Q: The target is acylphosphatase from Gammaproteobacteria: MESSQYIFVVSGVVQCVGFRYHTSRQAQAMGLSGYAKNLNDGRVEVLAVGESQQIEKLHAWLNIGPSSAIVDNVDMHQVKDSERQDVRVGTFKIL

The starting minibinder is: RKELYEYFFVFGRRENGEIVVLDEQRIRAEEEDERLERVYELLKRLGLRKVSDDYEVYDLEDGEVIEVNKRRLR

Computed backbone of the complex, before any changes:
Amino acid sequence: MESSQYIFVVSGVVQCVGFRYHTSRQAQAMGLSGYAKNLNDGRVEVLAVGESQQIEKLHAWLNIGPSSAIVDNVDMHQVKDSERQDVRVGTFKIL
Amino acid sequence: RKELYEYFFVFGRRENGEIVVLDEQRIRAEEEDERLERVYELLKRLGLRKVSDDYEVYDLEDGEVIEVNKRRLR
Repeated sequence: MESSQYIFVVSGVVQCVGFRYHTSRQAQAMGLSGYAKNLNDGRVEVLAVGESQQIEKLHAWLNIGPSSAIVDNVDMHQVKDSERQDVRVGTFKIL
Repeated sequence: RKELYEYFFVFGRRENGEIVVLDEQRIRAEEEDERLERVYELLKRLGLRKVSDDYEVYDLEDGEVIEVNKRRLR
């Protein structure tokens, strides 16, 4: 059973509206580690580490978001093994 | 020309007569900042309640709330 790493970049009205909090709750419920980080341009970067099936569930949720947000677009790409980030298992941070 | 403000956003939950902070962010922006205008447009649709020129509260679902405090920097 191998862990995957994916980065999502979420555009829309996604800062200042509880999006990072709700993303962290979803990821924790799915057993995923990583973070949700506000970018200076108003987007949110989400690192998800864990089972590929759970990461796909998070991806689907990110395209919807909480009712307090508007998600315009979700860009997704897999992190190469040579570029994997150190992530403490069982943690999902808001940055 | 345009005034510079600091916006302090709190996302929280009302519990026992208090707001429990779940996330927060400070943004410095000029008047008519396009990104913030879109945020306010959304919040108005969700239930914007302006308390004063510098303080606004938006009650959301499930006891969640967004508080915005605004301070002029110059």

A: Every structure and binding effect here is a computed prediction, with no assay behind it.

Q: What comes of leucine in place of the binder's Ile27, methionine in place of Val39 and valine in place of Ile66?

A: The originals touch target Cys16, Val13 and Val17, respectively. Predicted affinity falls sharply, and no reliable complex emerges. This hydrophobic patch may be sensitive to shape, but no single swap can be blamed.

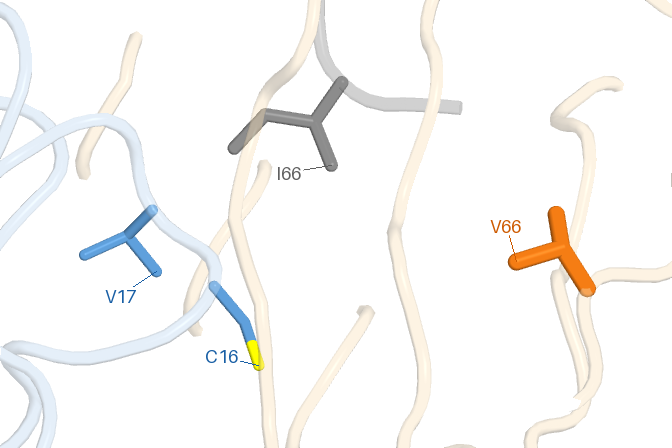
Valine in place of Ile66, overlaid on the parent's pose near target Cys16 and Val17, with the old side chain gray, the new orange and the target blue. Only one of the repeated predictions is pictured each time, with dashes for its possible hydrogen bonds; the text follows the consensus of the predictions, so the two can differ.

Q: And tyrosine in place of Phe9, with glutamate in place of Asp23?

A: Phe9 rests on target Cys16, while Asp23 forms a salt bridge with target Arg20 and touches target Ile94. The predicted loss is large, and the binder's placement becomes uncertain. Both swaps lengthen a side chain, perhaps crowding the interface.

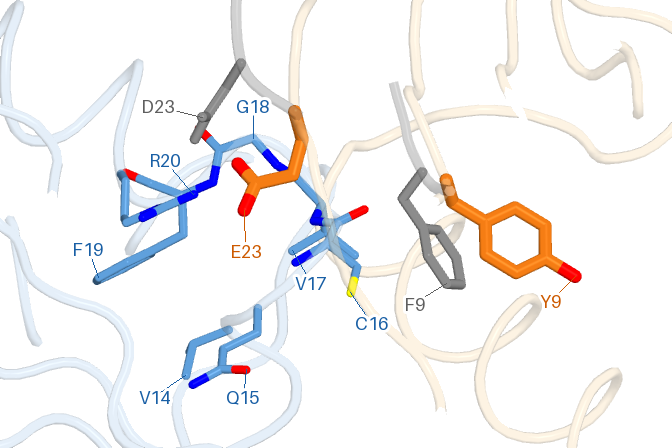
Glutamate at 23 and tyrosine at 9, overlaid on the parent's pose beside target Val14 through Arg20.

Q: What about isoleucine in place of Phe11, phenylalanine in place of Leu22 and threonine in place of Leu46?

A: Phe11 covers target Gly18, Tyr21 and His22; the leucines meet target Tyr21 and Ser68. This mutant is inferior by the score. Phe22 keeps its partner, but Ile11 retains only target Gly18, and Thr46 has no lasting contact. Lost packing probably hurts, as may binder Arg13 approaching the like charge of target Arg25.

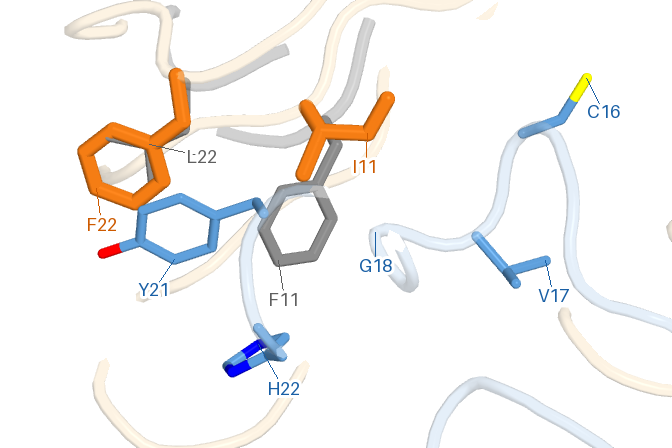
Isoleucine at 11 and phenylalanine at 22, near target Gly18, Tyr21 and His22.

Q: Isoleucine in place of Asp23, and glutamine in place of Glu61?

A: Asp23 pairs with target Arg20, while Glu61 grazes target Ser67. The pair is computed to be very unfavorable, with no dependable bound structure. Removing the salt bridge's negative charge is a plausible cause.

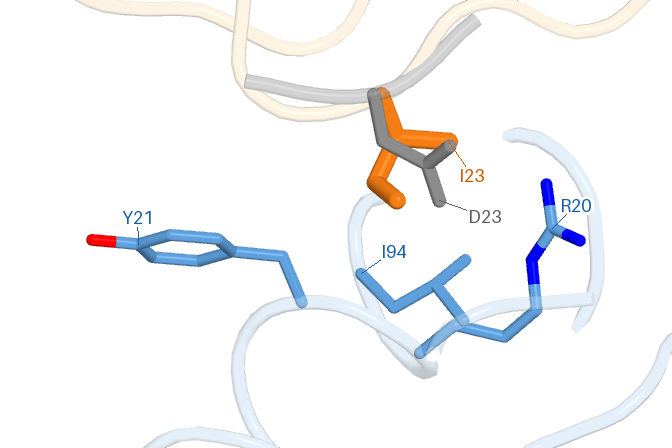
Isoleucine at 23, overlaid on the parent's pose near target Arg20, Tyr21 and Ile94.

Q: How does phenylalanine in place of Leu22 fare with methionine in place of Ile66?

A: The old residues lie against target Tyr21 and Val17. Predicted affinity falls steeply. Both contacts survive, and although binder Arg13 again nears target Arg25, the contacts hardly explain so large a drop.

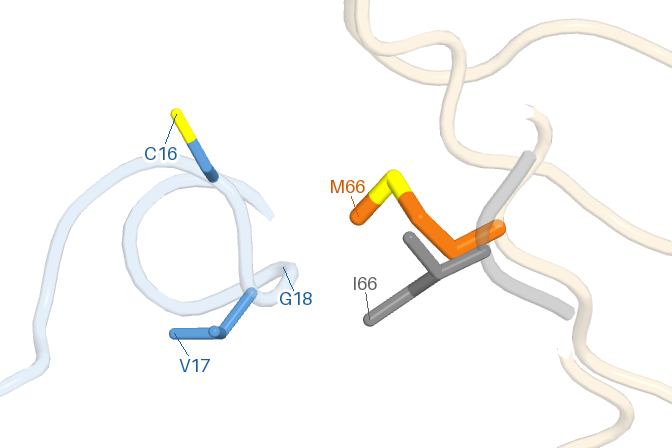
Methionine at 66, beside target Cys16, Val17 and Gly18.

Q: Take arginine in place of Glu41, valine in place of Leu42 and arginine in place of Asn69.

A: Only Leu42, on the helix, steadily touches the target, at Val13, Ala69 and Ile70. The mutant is about level by the score, so the parent sequence stays. Neither arginine engages, Val42 gives up target Ala69, and binder Val39 leaves target Val13, suggesting those contacts are dispensable.

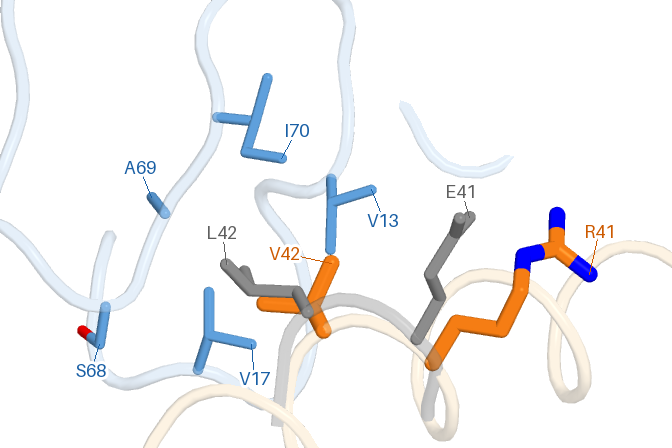
Valine at 42 and arginine at 41, with target Val13, Ala69 and Ile70.

Q: What of tyrosine in place of Phe9, glutamine in place of Glu24 and threonine in place of Gln25?

A: Phe9 touches target Cys16, and Glu24 makes a backbone hydrogen bond to target Arg20. Gln25 hydrogen-bonds to the target's Gln15, Asn38 and Cys16 backbone. The swaps are predicted to impair binding severely, leaving no trustworthy arrangement. Threonine may be too short for glutamine's network, though Tyr9 is also suspect.

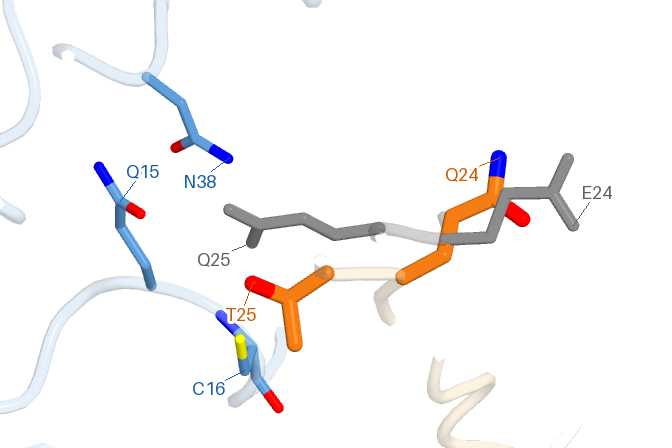
Threonine at 25 and glutamine at 24, overlaid on the parent's pose near target Gln15, Cys16 and Asn38.

Q: Phenylalanine in place of Asp23, tyrosine in place of Gln25 and methionine in place of Val39?

A: The first two make polar links to target Arg20, Gln15, Cys16 and Asn38; Val39 meets target Val13. This mutant is far inferior by the score and cannot be placed with confidence. Bulky rings probably suit those polar sites poorly.

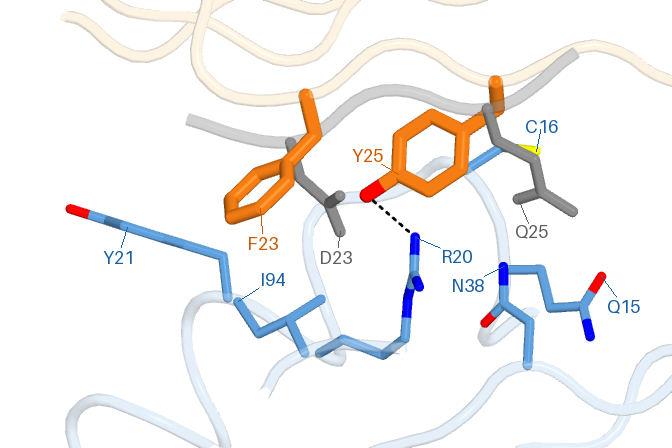
Tyrosine at 25 and phenylalanine at 23, with target Gln15, Arg20 and Asn38.

Q: How about methionine in place of Leu22 and glutamine in place of Ile27?

A: These strand residues contact target Tyr21 and Cys16. A large predicted loss follows. Met22 holds its contact, but Gln27 only brushes target Gln15 and Cys16, and binder Val39 slips off target Val13. The cysteine may need snug, nonpolar cover.

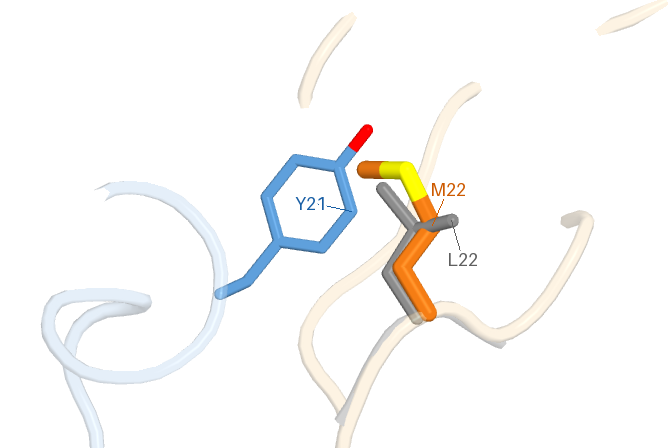
Methionine at 22, beside target Tyr21.

Q: And glutamate in place of Arg13, tyrosine in place of Arg38 and alanine in place of Leu46?

A: Arg13 skims target Tyr21, Arg38 lies on target Val13 and pairs with target Asp72, and Leu46 meets target Ser68. Predicted affinity falls. Glu13 and Ala46 find no steady partner, Tyr38 scarcely reaches target Val13, and binder Val39 loses it. The missing salt bridge and thinner packing may both matter.

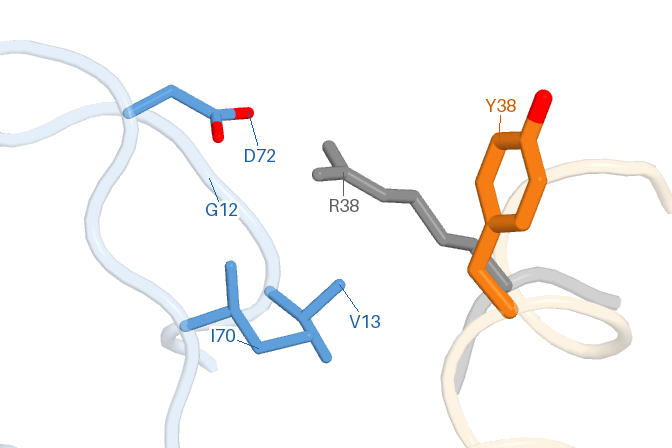
Tyrosine at 38, near target Val13, Ile70 and Asp72.

Q: What follows from arginine in place of Phe11, glutamate in place of Asp23 and phenylalanine in place of Leu46?

A: Phe11 covers target Gly18, Tyr21 and His22, Asp23 bridges to target Arg20, and Leu46 touches target Ser68. The combination is computed to be strongly unfavorable. Yet Arg11 hydrogen-bonds to the target's Val17 backbone, His22 and Ser68, Glu23 keeps the bridge and adds bonds to the target backbone, and Phe46 retains its partner. The new bonds may not repay the cost of burying charged groups.

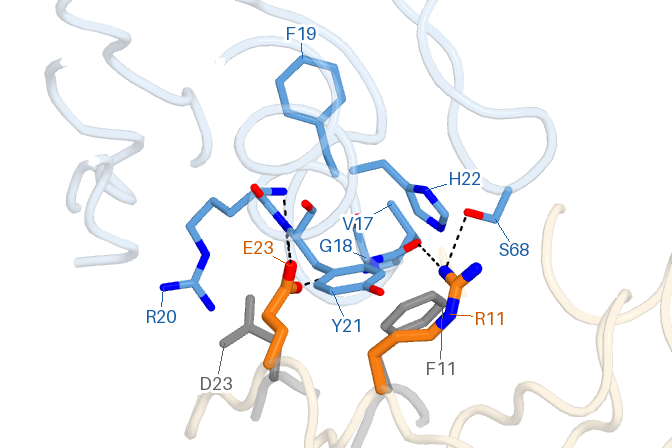
Glutamate at 23 and arginine at 11, with target Val17 through His22 and Ser68.

Q: Histidine in place of Arg13, with arginine in place of Val39?

A: Arg13 lightly touches target Tyr21, and Val39 sits against target Val13. Predicted affinity falls a long way. His13 has no stable contact, while Arg39 keeps the packing and bonds to the backbone of target Gln15. Despite some new contacts elsewhere, binder Glu24 and Gln25 lose their bonds to target Arg20 and Cys16, suggesting their strand is disturbed.

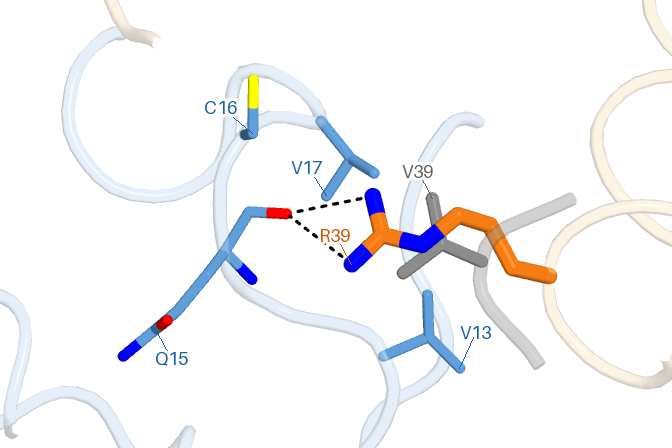
Arginine at 39, near target Val13, Gln15 and Cys16.

Q: What about phenylalanine in place of Leu46, lysine in place of Glu61 and valine in place of Ile66?

A: Leu46 meets target Ser68, Glu61 grazes target Ser67, and Ile66 rests on target Val17. This mutant is predicted to improve binding and becomes the parent sequence. Phe46 and Lys61 keep similar contacts, Val66 only skims target Cys16 and Val17, and binder Phe11 now reaches target Val17. The smaller valine may make room for that ring, but no swap is isolated, and both Phe46 and Val66 also appear in far inferior mutants.

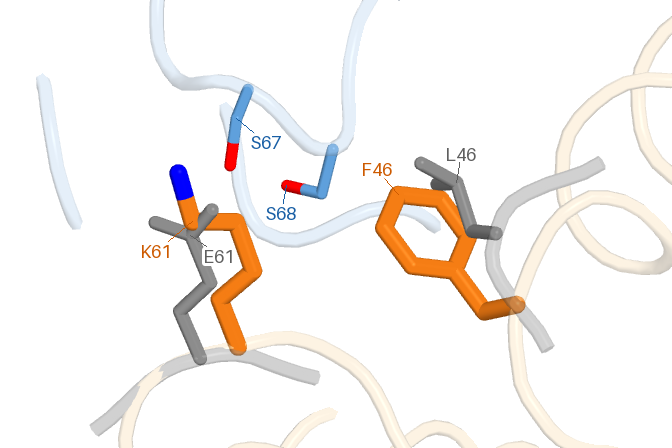
Phenylalanine at 46 and lysine at 61, beside target Ser67 and Ser68.

Q: On that parent, how do isoleucine in place of Leu22, glutamate in place of Asp23 and isoleucine in place of Arg38 fare?

A: Leu22 touches target Tyr21, and the others form the salt bridges to target Arg20 and Asp72. The predicted loss is heavy, with no credible complex. Isoleucine cannot form a salt bridge, and glutamate's extra length may again fit poorly.

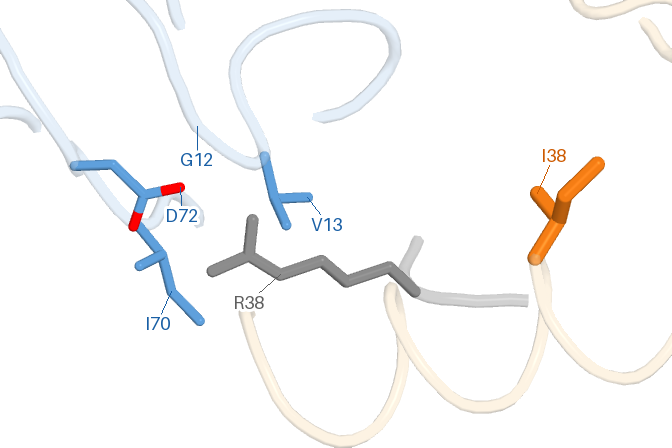
Isoleucine at 38, overlaid on the parent's pose near target Val13 and Asp72.

Q: Isoleucine in place of Val39, and alanine in place of Leu42?

A: Both originals touch target Val13, and Leu42 also reaches target Ala69 and Ile70. Predicted affinity rises, and both swaps join the parent sequence. Ile39 moves onto target Cys16, while Ala42 keeps target Val13 and Ile70. Binder Arg35 bonds to target Gln15 and binder Leu43 meets target Val17, though binder Gln25 loses its bond to the target backbone. Redistributing bulk may let the helix settle more snugly.

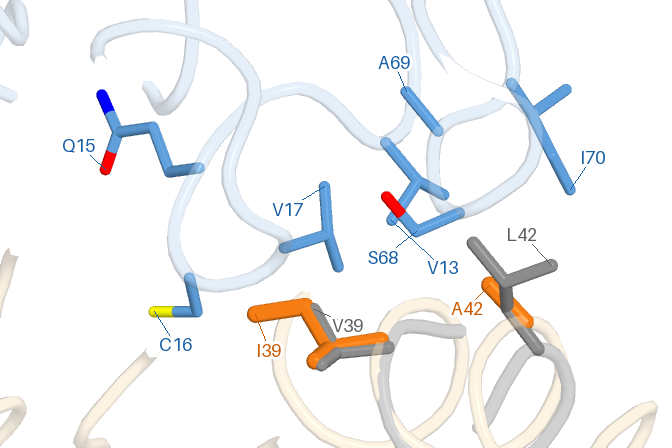
Alanine at 42 and isoleucine at 39, with target Val13, Cys16 and Ile70.

Q: And tyrosine in place of both Asp23 and Gln25?

A: Asp23 pairs with target Arg20, and Gln25 hydrogen-bonds to target Gln15 and Asn38. The mutant is far inferior by the score. Tyr23 leans on target Tyr21 and Ile94, and Tyr25 on target Cys16 and Asn38, but the polar links vanish, along with binder Glu24's backbone bond. Packing apparently cannot replace them.

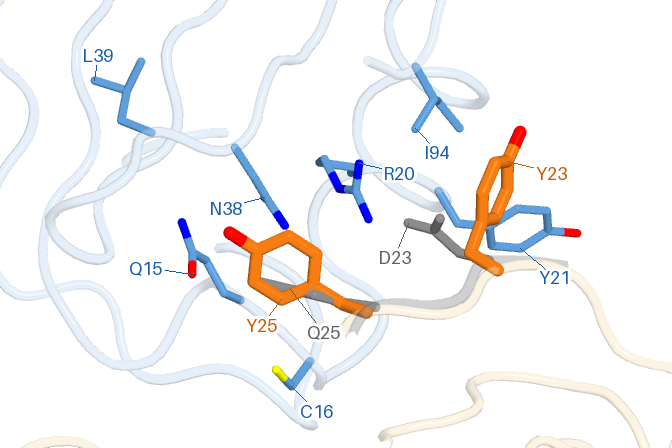
Tyrosines at 23 and 25, near target Gln15, Arg20, Tyr21 and Asn38.

Q: Which design comes out best overall?

A: The one carrying Ile39, Ala42, Phe46, Lys61 and Val66, which is superior to the start by the score and has a confidently predicted interface: RKELYEYFFVFGRRENGEIVVLDEQRIRAEEEDERLERIYEALKRFGLRKVSDDYEVYDLKDGEVVEVNKRRLR

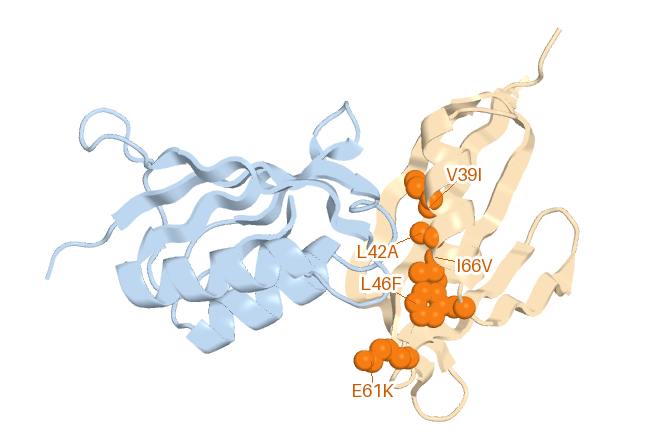
The whole final complex, with the target pale blue, the binder pale orange and the changed side chains as orange spheres.

Q: What does this target want from a binder?

A: The predictions favor a polar strand segment: a short acid at binder position 23 and a backbone bond from 24 for target Arg20, and glutamine at 25 for target Gln15 and Asn38. They also favor hydrophobic cover over target Cys16, Val17 and Tyr21, supplied by binder Phe9, Phe11, Leu22, Ile27, Ile39 and Leu43. On the helix, Arg38 pairs with target Asp72, and a small side chain suffices at 42. Nearby, binder Phe46 covers target Ser67 and Ser68.

They disfavor rings at 23 and 25, removing either salt bridge, and polar or charged residues at 11, 27 and 39, even where these add hydrogen bonds. Because every mutant combines swaps, each preference remains an inference.